Engineer: The site on the addiction module toxin RelE, from the DPANN group, mixes exposed hydrophobic side chains with lysines and arginines. How does a minibinder cover the greasy patches while accommodating the charges?

The target sequence is: MEYKIRFTPFFEKQLKKLKRKDKNLFDRLTKKLKEIRQNPEHYKPLRNVLKGNRRAHLDPFIIIFDVKEDLIAVHYVKNHDKSY

The starting binder is: MSEEEIREELKELISDLKEVISDMIQYVGNGVENLQDSVEEGDSLASIEELATEIATMTNQFIESAADIIEQIIELAKQ

Backbone model:
Amino acid sequence: MEYKIRFTPFFEKQLKKLKRKDKNLFDRLTKKLKEIRQNPEHYKPLRNVLKGNRRAHLDPFIIIFDVKEDLIAVHYVKNHDKSY
Amino acid sequence: MSEEEIREELKELISDLKEVISDMIQYVGNGVENLQDSVEEGDSLASIEELATEIATMTNQFIESAADIIEQIIELAKQ
């Protein structure tokens, strides 16, 4: 199955800021997004916190997204811990 | 289920609840900054509406997650 990936407006703003502030981490994130697109169901759905959404790890980030049919929606990233 | 097992599950649910609240605060805080940037950068009103709608949708999901966890705590405490 070929998946389509969509970025929410929120995530687009985060990407824009990241590209300006840390190009290396931006490049790593975009590479990870390609990995997610290839096999989004590798990442197990959350049970309680944002039920149905999935997490992918890219230190220092956790990427929050969901999969509905063939569409992946990337909602936002958060830091793995506020303090690292 | 023993009382000890119930208490351990309650601890996990409370930890999940703390995570939801922490994540929601961080998300909404960043959302307000994104809205401010959008307005200051002269983004279209349609674009601003789309961003605000997404923030509202996601905030509602955080609230629903918190409410669901609280309901689980209630049901477990009735054991």

Analyst: It uses two helices. Helix 1 lays Tyr27 against target Phe10 and Tyr76, and offers acidic side chains to the positive charges. Helix 2 brings Leu51 and Ile55 to target Phe10, and Met58 and Phe62 to target Leu50 and Tyr76. All structures and binding changes here are computed, not measured.

Engineer: Is the binder mutation Tyr27His neutral as far as binding goes?

Analyst: No, it is predicted to be highly detrimental. Tyrosine's packing against target Phe10 and Tyr76 gives way to a candidate with no reliable placement. The smaller, more polar histidine probably covers those rings poorly. The starting design remains the parent, the best so far, on which each candidate is built.

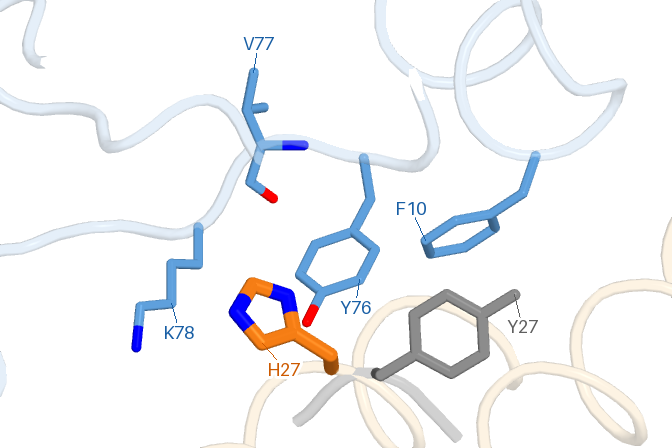
Tyr27His near target Phe10 and Tyr76, with the old side chain gray, the new one orange and target residues blue. Throughout, dashed lines are the polar contacts of just the one model drawn; the text follows the consensus of the predictions, so the two can differ.

Engineer: True or false: Asp23Leu with Glu33Gly, both in helix 1, strengthens binding.

Analyst: False; predicted binding weakens, so neither is kept. Leucine still rests against target Lys78 but loses aspartate's salt bridge to it. Glu33 has no consistent contact, and glycine only grazes target Lys17. Either the lost charge pair or glycine's tendency to loosen helices could be responsible.

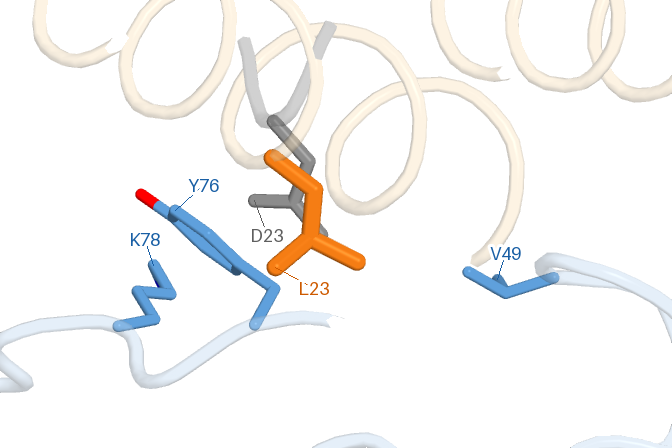
Asp23Leu beside target Val49, Tyr76 and Lys78.

Engineer: Does Val20Leu retain, exceed or fall short of the parent's binding?

Analyst: It roughly retains it in the model, and is not adopted. On helix 1, valine nestles against target Val49, whereas leucine only brushes it and Asn48. Binder Ile25 and Gln26 gain packing while Glu19, Phe62 and Ser65 lose contacts, which may even out.

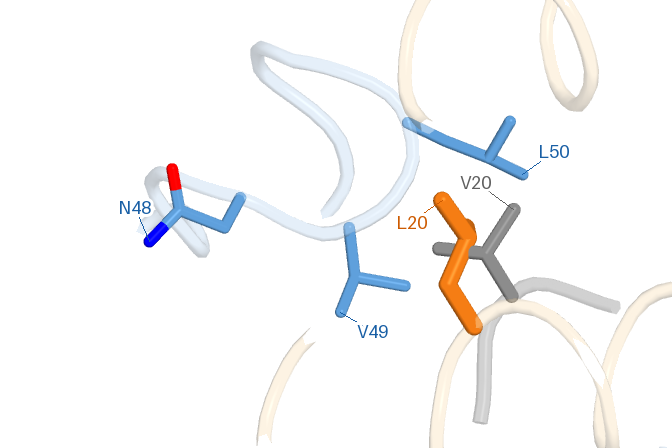
Val20Leu beside target Asn48, Val49 and Leu50.

Engineer: Is Asp23Arg with Ser38Ala a neutral change?

Analyst: No, predicted binding is far worse, and the parent stays. In helix 1, Asp23 pairs with target Lys78 and Ser38 hardly reaches target Lys13; the candidate has no dependable bound structure. Arginine may repel Lys78, though its effect cannot be separated from alanine's.

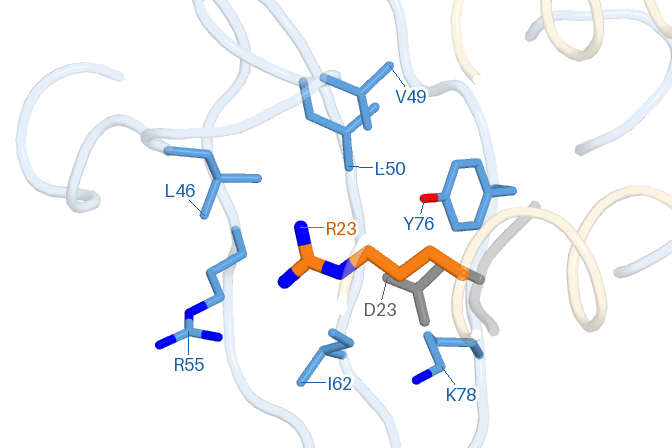
Asp23Arg among target Val49, Arg55, Tyr76 and Lys78.

Engineer: True or false: Glu50Trp with Phe62Ser improves binding.

Analyst: False; it is expected to be much weaker, and both are dropped. The parent's helix 2 sets Glu50 against target Pro9 and Phe62 against target Leu50 and Tyr76. The candidate's placement is uncertain. Serine may leave a hydrophobic gap, or tryptophan may crowd its neighbours.

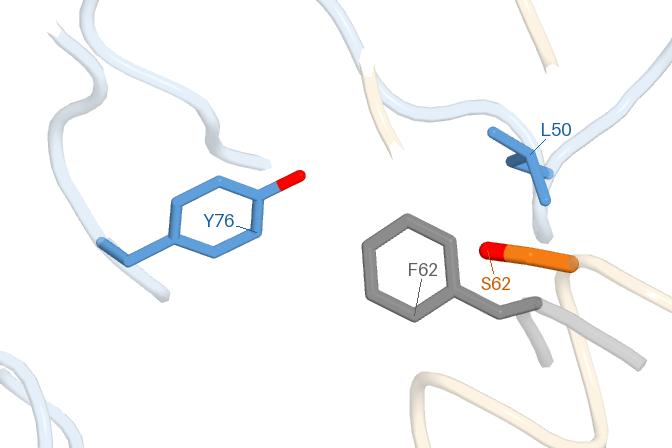
Phe62Ser beside target Leu50 and Tyr76.

Engineer: How does Gln26Leu compare with the parent?

Analyst: It about matches its predicted binding, so glutamine stays. This helix 1 residue skims target Lys78, Asn79 and Lys82, and leucine skims Lys82 and Ser83. Such marginal contact apparently leaves little to gain or lose.

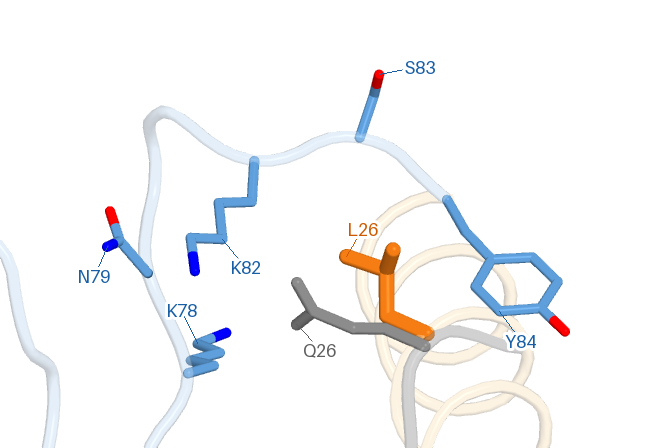
Gln26Leu near target Lys78, Asn79, Lys82 and Ser83.

Engineer: Is Gly31Arg neutral?

Analyst: No, it brings a large predicted loss and is rejected. Gly31, on helix 1, lightly touches target Phe10, and with arginine no convincing complex emerges. Glycine may leave room for that ring, so a residue with little contact is not necessarily free to grow.

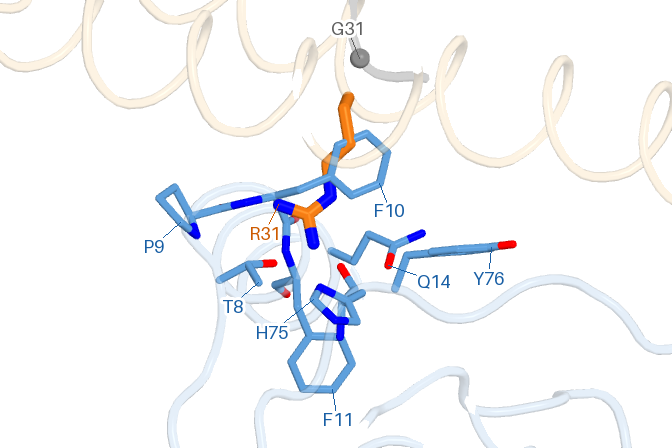
Gly31Arg laid onto the parent's pose, near target Phe10, Gln14 and Tyr76.

Engineer: True or false: Asp16Glu with Tyr27Ala strengthens binding.

Analyst: False; computed binding falls sharply, and the parent stands. Asp16, on helix 1, hydrogen bonds to target Asn48, while Tyr27 covers target Phe10 and Tyr76. The candidate cannot be placed reliably. Losing the ring would fit the histidine result, but the longer glutamate may contribute.

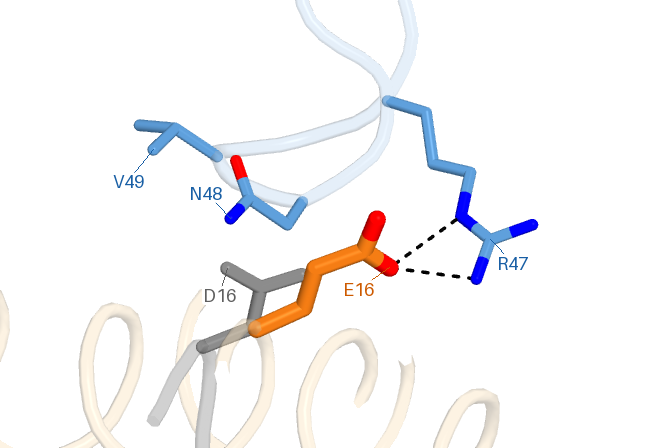
Asp16Glu beside target Arg47, Asn48 and Val49.

Engineer: Does Val20Tyr with Asn34Trp match, beat or trail the parent?

Analyst: It trails far behind in predicted binding and is discarded. Val20 meets target Val49 and Asn34 meets target Lys13, but the replacements yield no trustworthy arrangement. One or both bulky rings may keep helix 1 from seating.

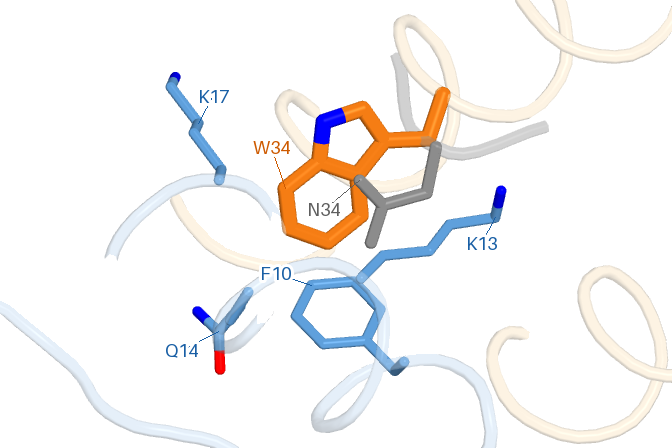
Asn34Trp near target Phe10, Lys13, Gln14 and Lys17.

Engineer: Is Gln61Leu a neutral mutation?

Analyst: Yes, essentially neutral in the prediction, and it is not carried forward. Helix 2 loses a hydrogen bond to target Asn53, leucine grazes target Leu50, and binder Gln26 gains packing against target Lys78. That bond seems dispensable, perhaps because water can replace it.

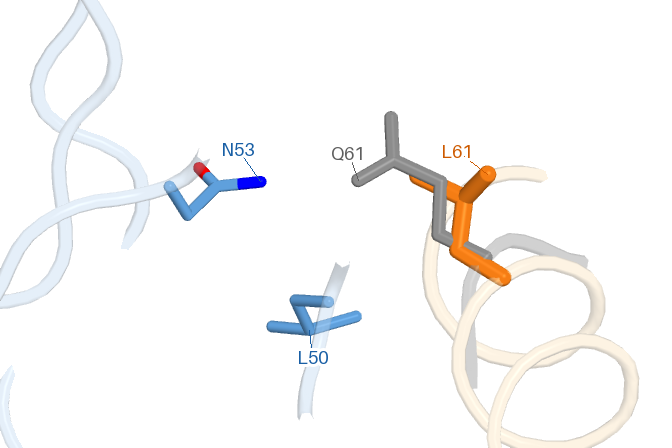
Gln61Leu beside target Leu50 and Asn53.

Engineer: True or false: Met58Phe strengthens binding.

Analyst: True, predicted binding improves, and this candidate becomes the parent. Both side chains reach from helix 2 to target Leu50, His75 and Tyr76, so the partners alone do not explain the gain. A rigid aromatic ring plausibly fills that patch better than flexible methionine.

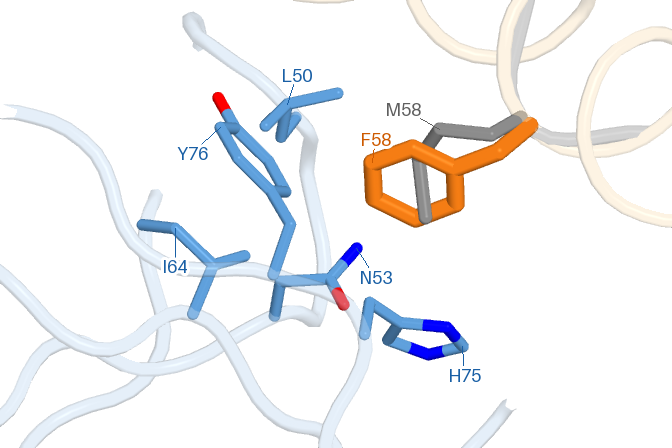
Met58Phe among target Leu50, His75 and Tyr76.

Engineer: Does Asp16Asn retain, exceed or fall short of this parent's binding?

Analyst: It falls short in the model, so aspartate stays. The hydrogen bond to target Asn48 fades to a light touch, and binder Ile69 and Gln72 also lose Asn48, although Gln26 gains contacts with target Lys78 and Asn79. Since the size hardly changes, the carboxylate probably helps organize this corner.

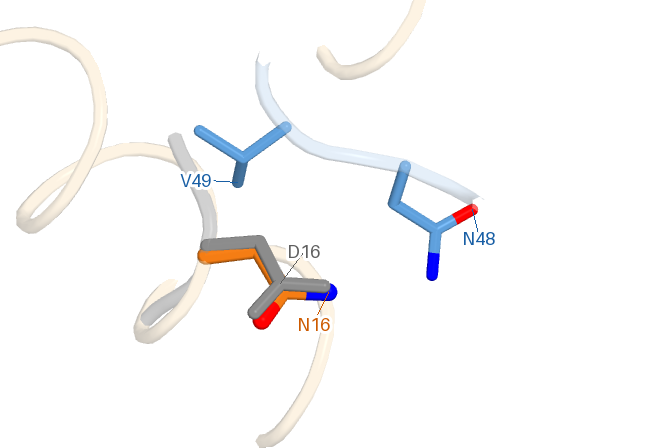
Asp16Asn beside target Asn48 and Val49.

Engineer: Is Asn30Lys neutral for binding?

Analyst: No, it is predicted to be beneficial, and it joins Phe58 in the parent. On helix 1, asparagine only brushes target Phe10 and Gln14, whereas lysine lies against Phe10. Its long hydrocarbon stem likely supplies the packing, even on a positively charged target.

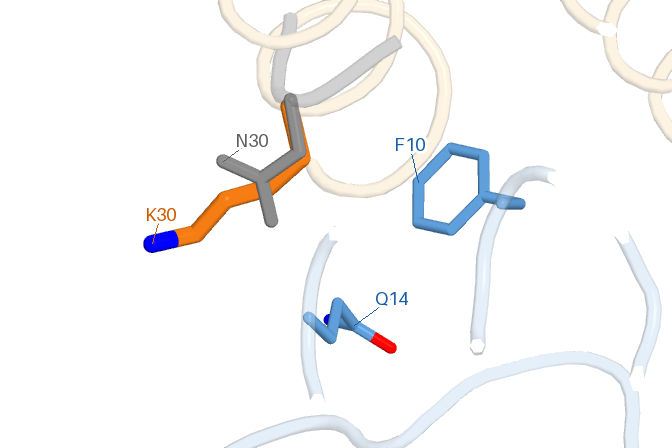
Asn30Lys beside target Phe10 and Gln14.

Engineer: True or false: Asp16Met with Ile69His tightens binding.

Analyst: False; modelled binding is far weaker, and neither is kept. Both positions, one on each helix, still press against target Asn48. However, position 16 and Gln72 lose their hydrogen bonds to it, and Ser65 loses its bond to the target's Leu50 backbone. Packing apparently cannot replace that network, though either mutation could be the cause.

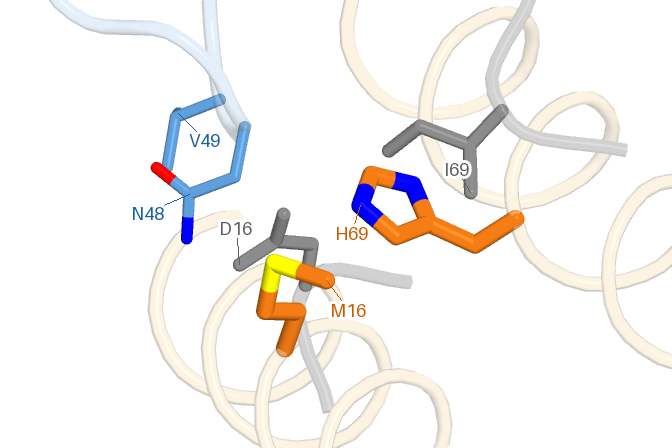
Asp16Met and Ile69His beside target Asn48 and Val49.

Engineer: Where does Val20Ala with Asn34Leu stand against the parent?

Analyst: It exceeds its predicted binding, and both mutations are carried forward. Alanine preserves the packing against target Val49. Leucine keeps contact with target Lys13 and trades a hydrogen bond to Lys17 for packing against Phe10. Binder Ser65 gains a bond to the target's Asn48 backbone, while Glu41 loses its salt bridge to target Lys13. Better coverage of Phe10 is a plausible reason, but neither mutation is isolated.

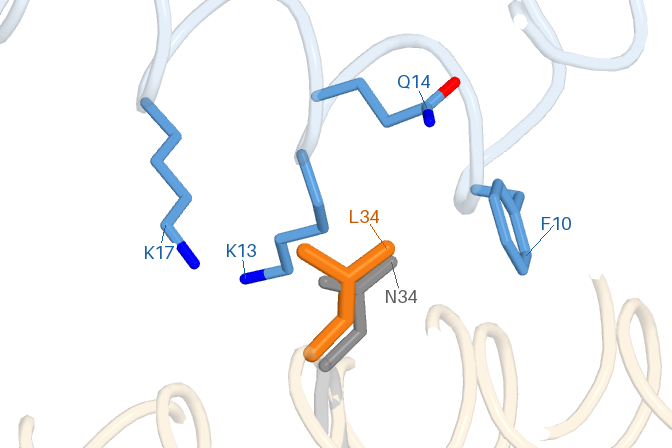
Asn34Leu near target Phe10, Lys13, Gln14 and Lys17.

Engineer: Is Ser22Glu a neutral change?

Analyst: Yes, expected binding is about the same, so the parent is unchanged. Serine, on helix 1, scarcely reaches target Tyr84, and glutamate finds no lasting partner. A salt bridge appears between binder Glu12 and target Arg47, without evident benefit.

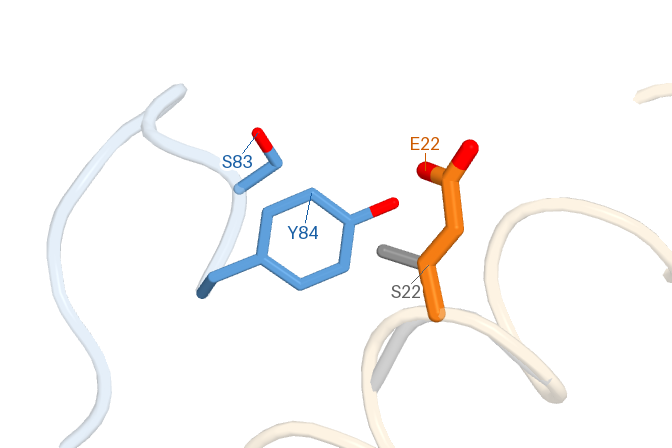
Ser22Glu near target Ser83 and Tyr84.

Engineer: True or false: Asp16Leu with Asp37Tyr strengthens binding.

Analyst: False; predicted binding weakens, and both are dropped. Leucine touches target Asn48 without aspartate's hydrogen bond. Further along helix 1, tyrosine swaps a salt bridge with target Lys17 for a hydrogen bond to Arg20. Binder Glu19, Ser65 and Ile69 lose contacts while Leu34 and Asp68 gain some. The polar losses may dominate, but each mutation's share is unclear.

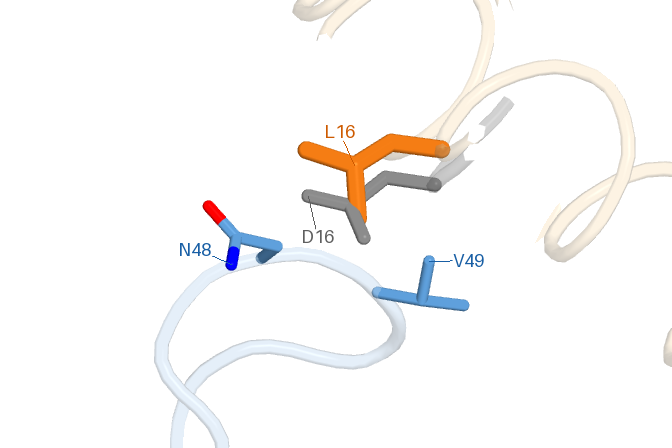
Asp16Leu beside target Asn48 and Val49.

Engineer: Which design comes out best overall?

Analyst: The one carrying Val20Ala, Asn30Lys, Asn34Leu and Met58Phe. It is predicted to bind far better than the start, with a confidently modelled interface.

Its sequence is: MSEEEIREELKELISDLKEAISDMIQYVGKGVELLQDSVEEGDSLASIEELATEIATFTNQFIESAADIIEQIIELAKQ

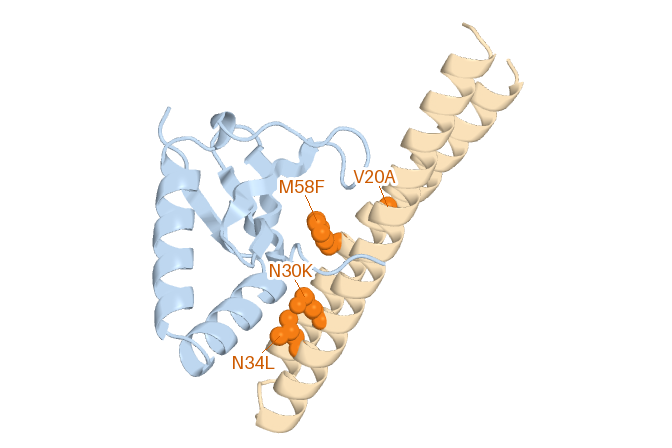
The whole final complex, with the target pale blue, the binder pale orange and side chains that differ from the start as orange spheres.

Engineer: What does this target want from a binder?

Analyst: The predictions favor a well-covered hydrophobic centre. Binder Tyr27, Phe58 and Phe62 supply aromatic rings around target Tyr76, while Tyr27, Leu34, Leu51, Ile55 and Lys30 surround target Phe10. Around that centre, they favor specific polar partners: binder Asp16 hydrogen bonding to target Asn48, supported by Ile69 and Gln72, and acidic side chains at binder positions 23 and 37 facing target Lys78 and Lys17. Binder positions 22, 26 and 61 tolerate the replacements considered, and position 20 accepts small or medium aliphatic residues.

The predictions argue against shrinking Tyr27, replacing Asp16 or putting arginine at Gly31. With less certainty, because the mutations come in pairs, they also discourage removing the charges at 23 and 37, losing the ring at 62, and placing large aromatics at 20 and 34.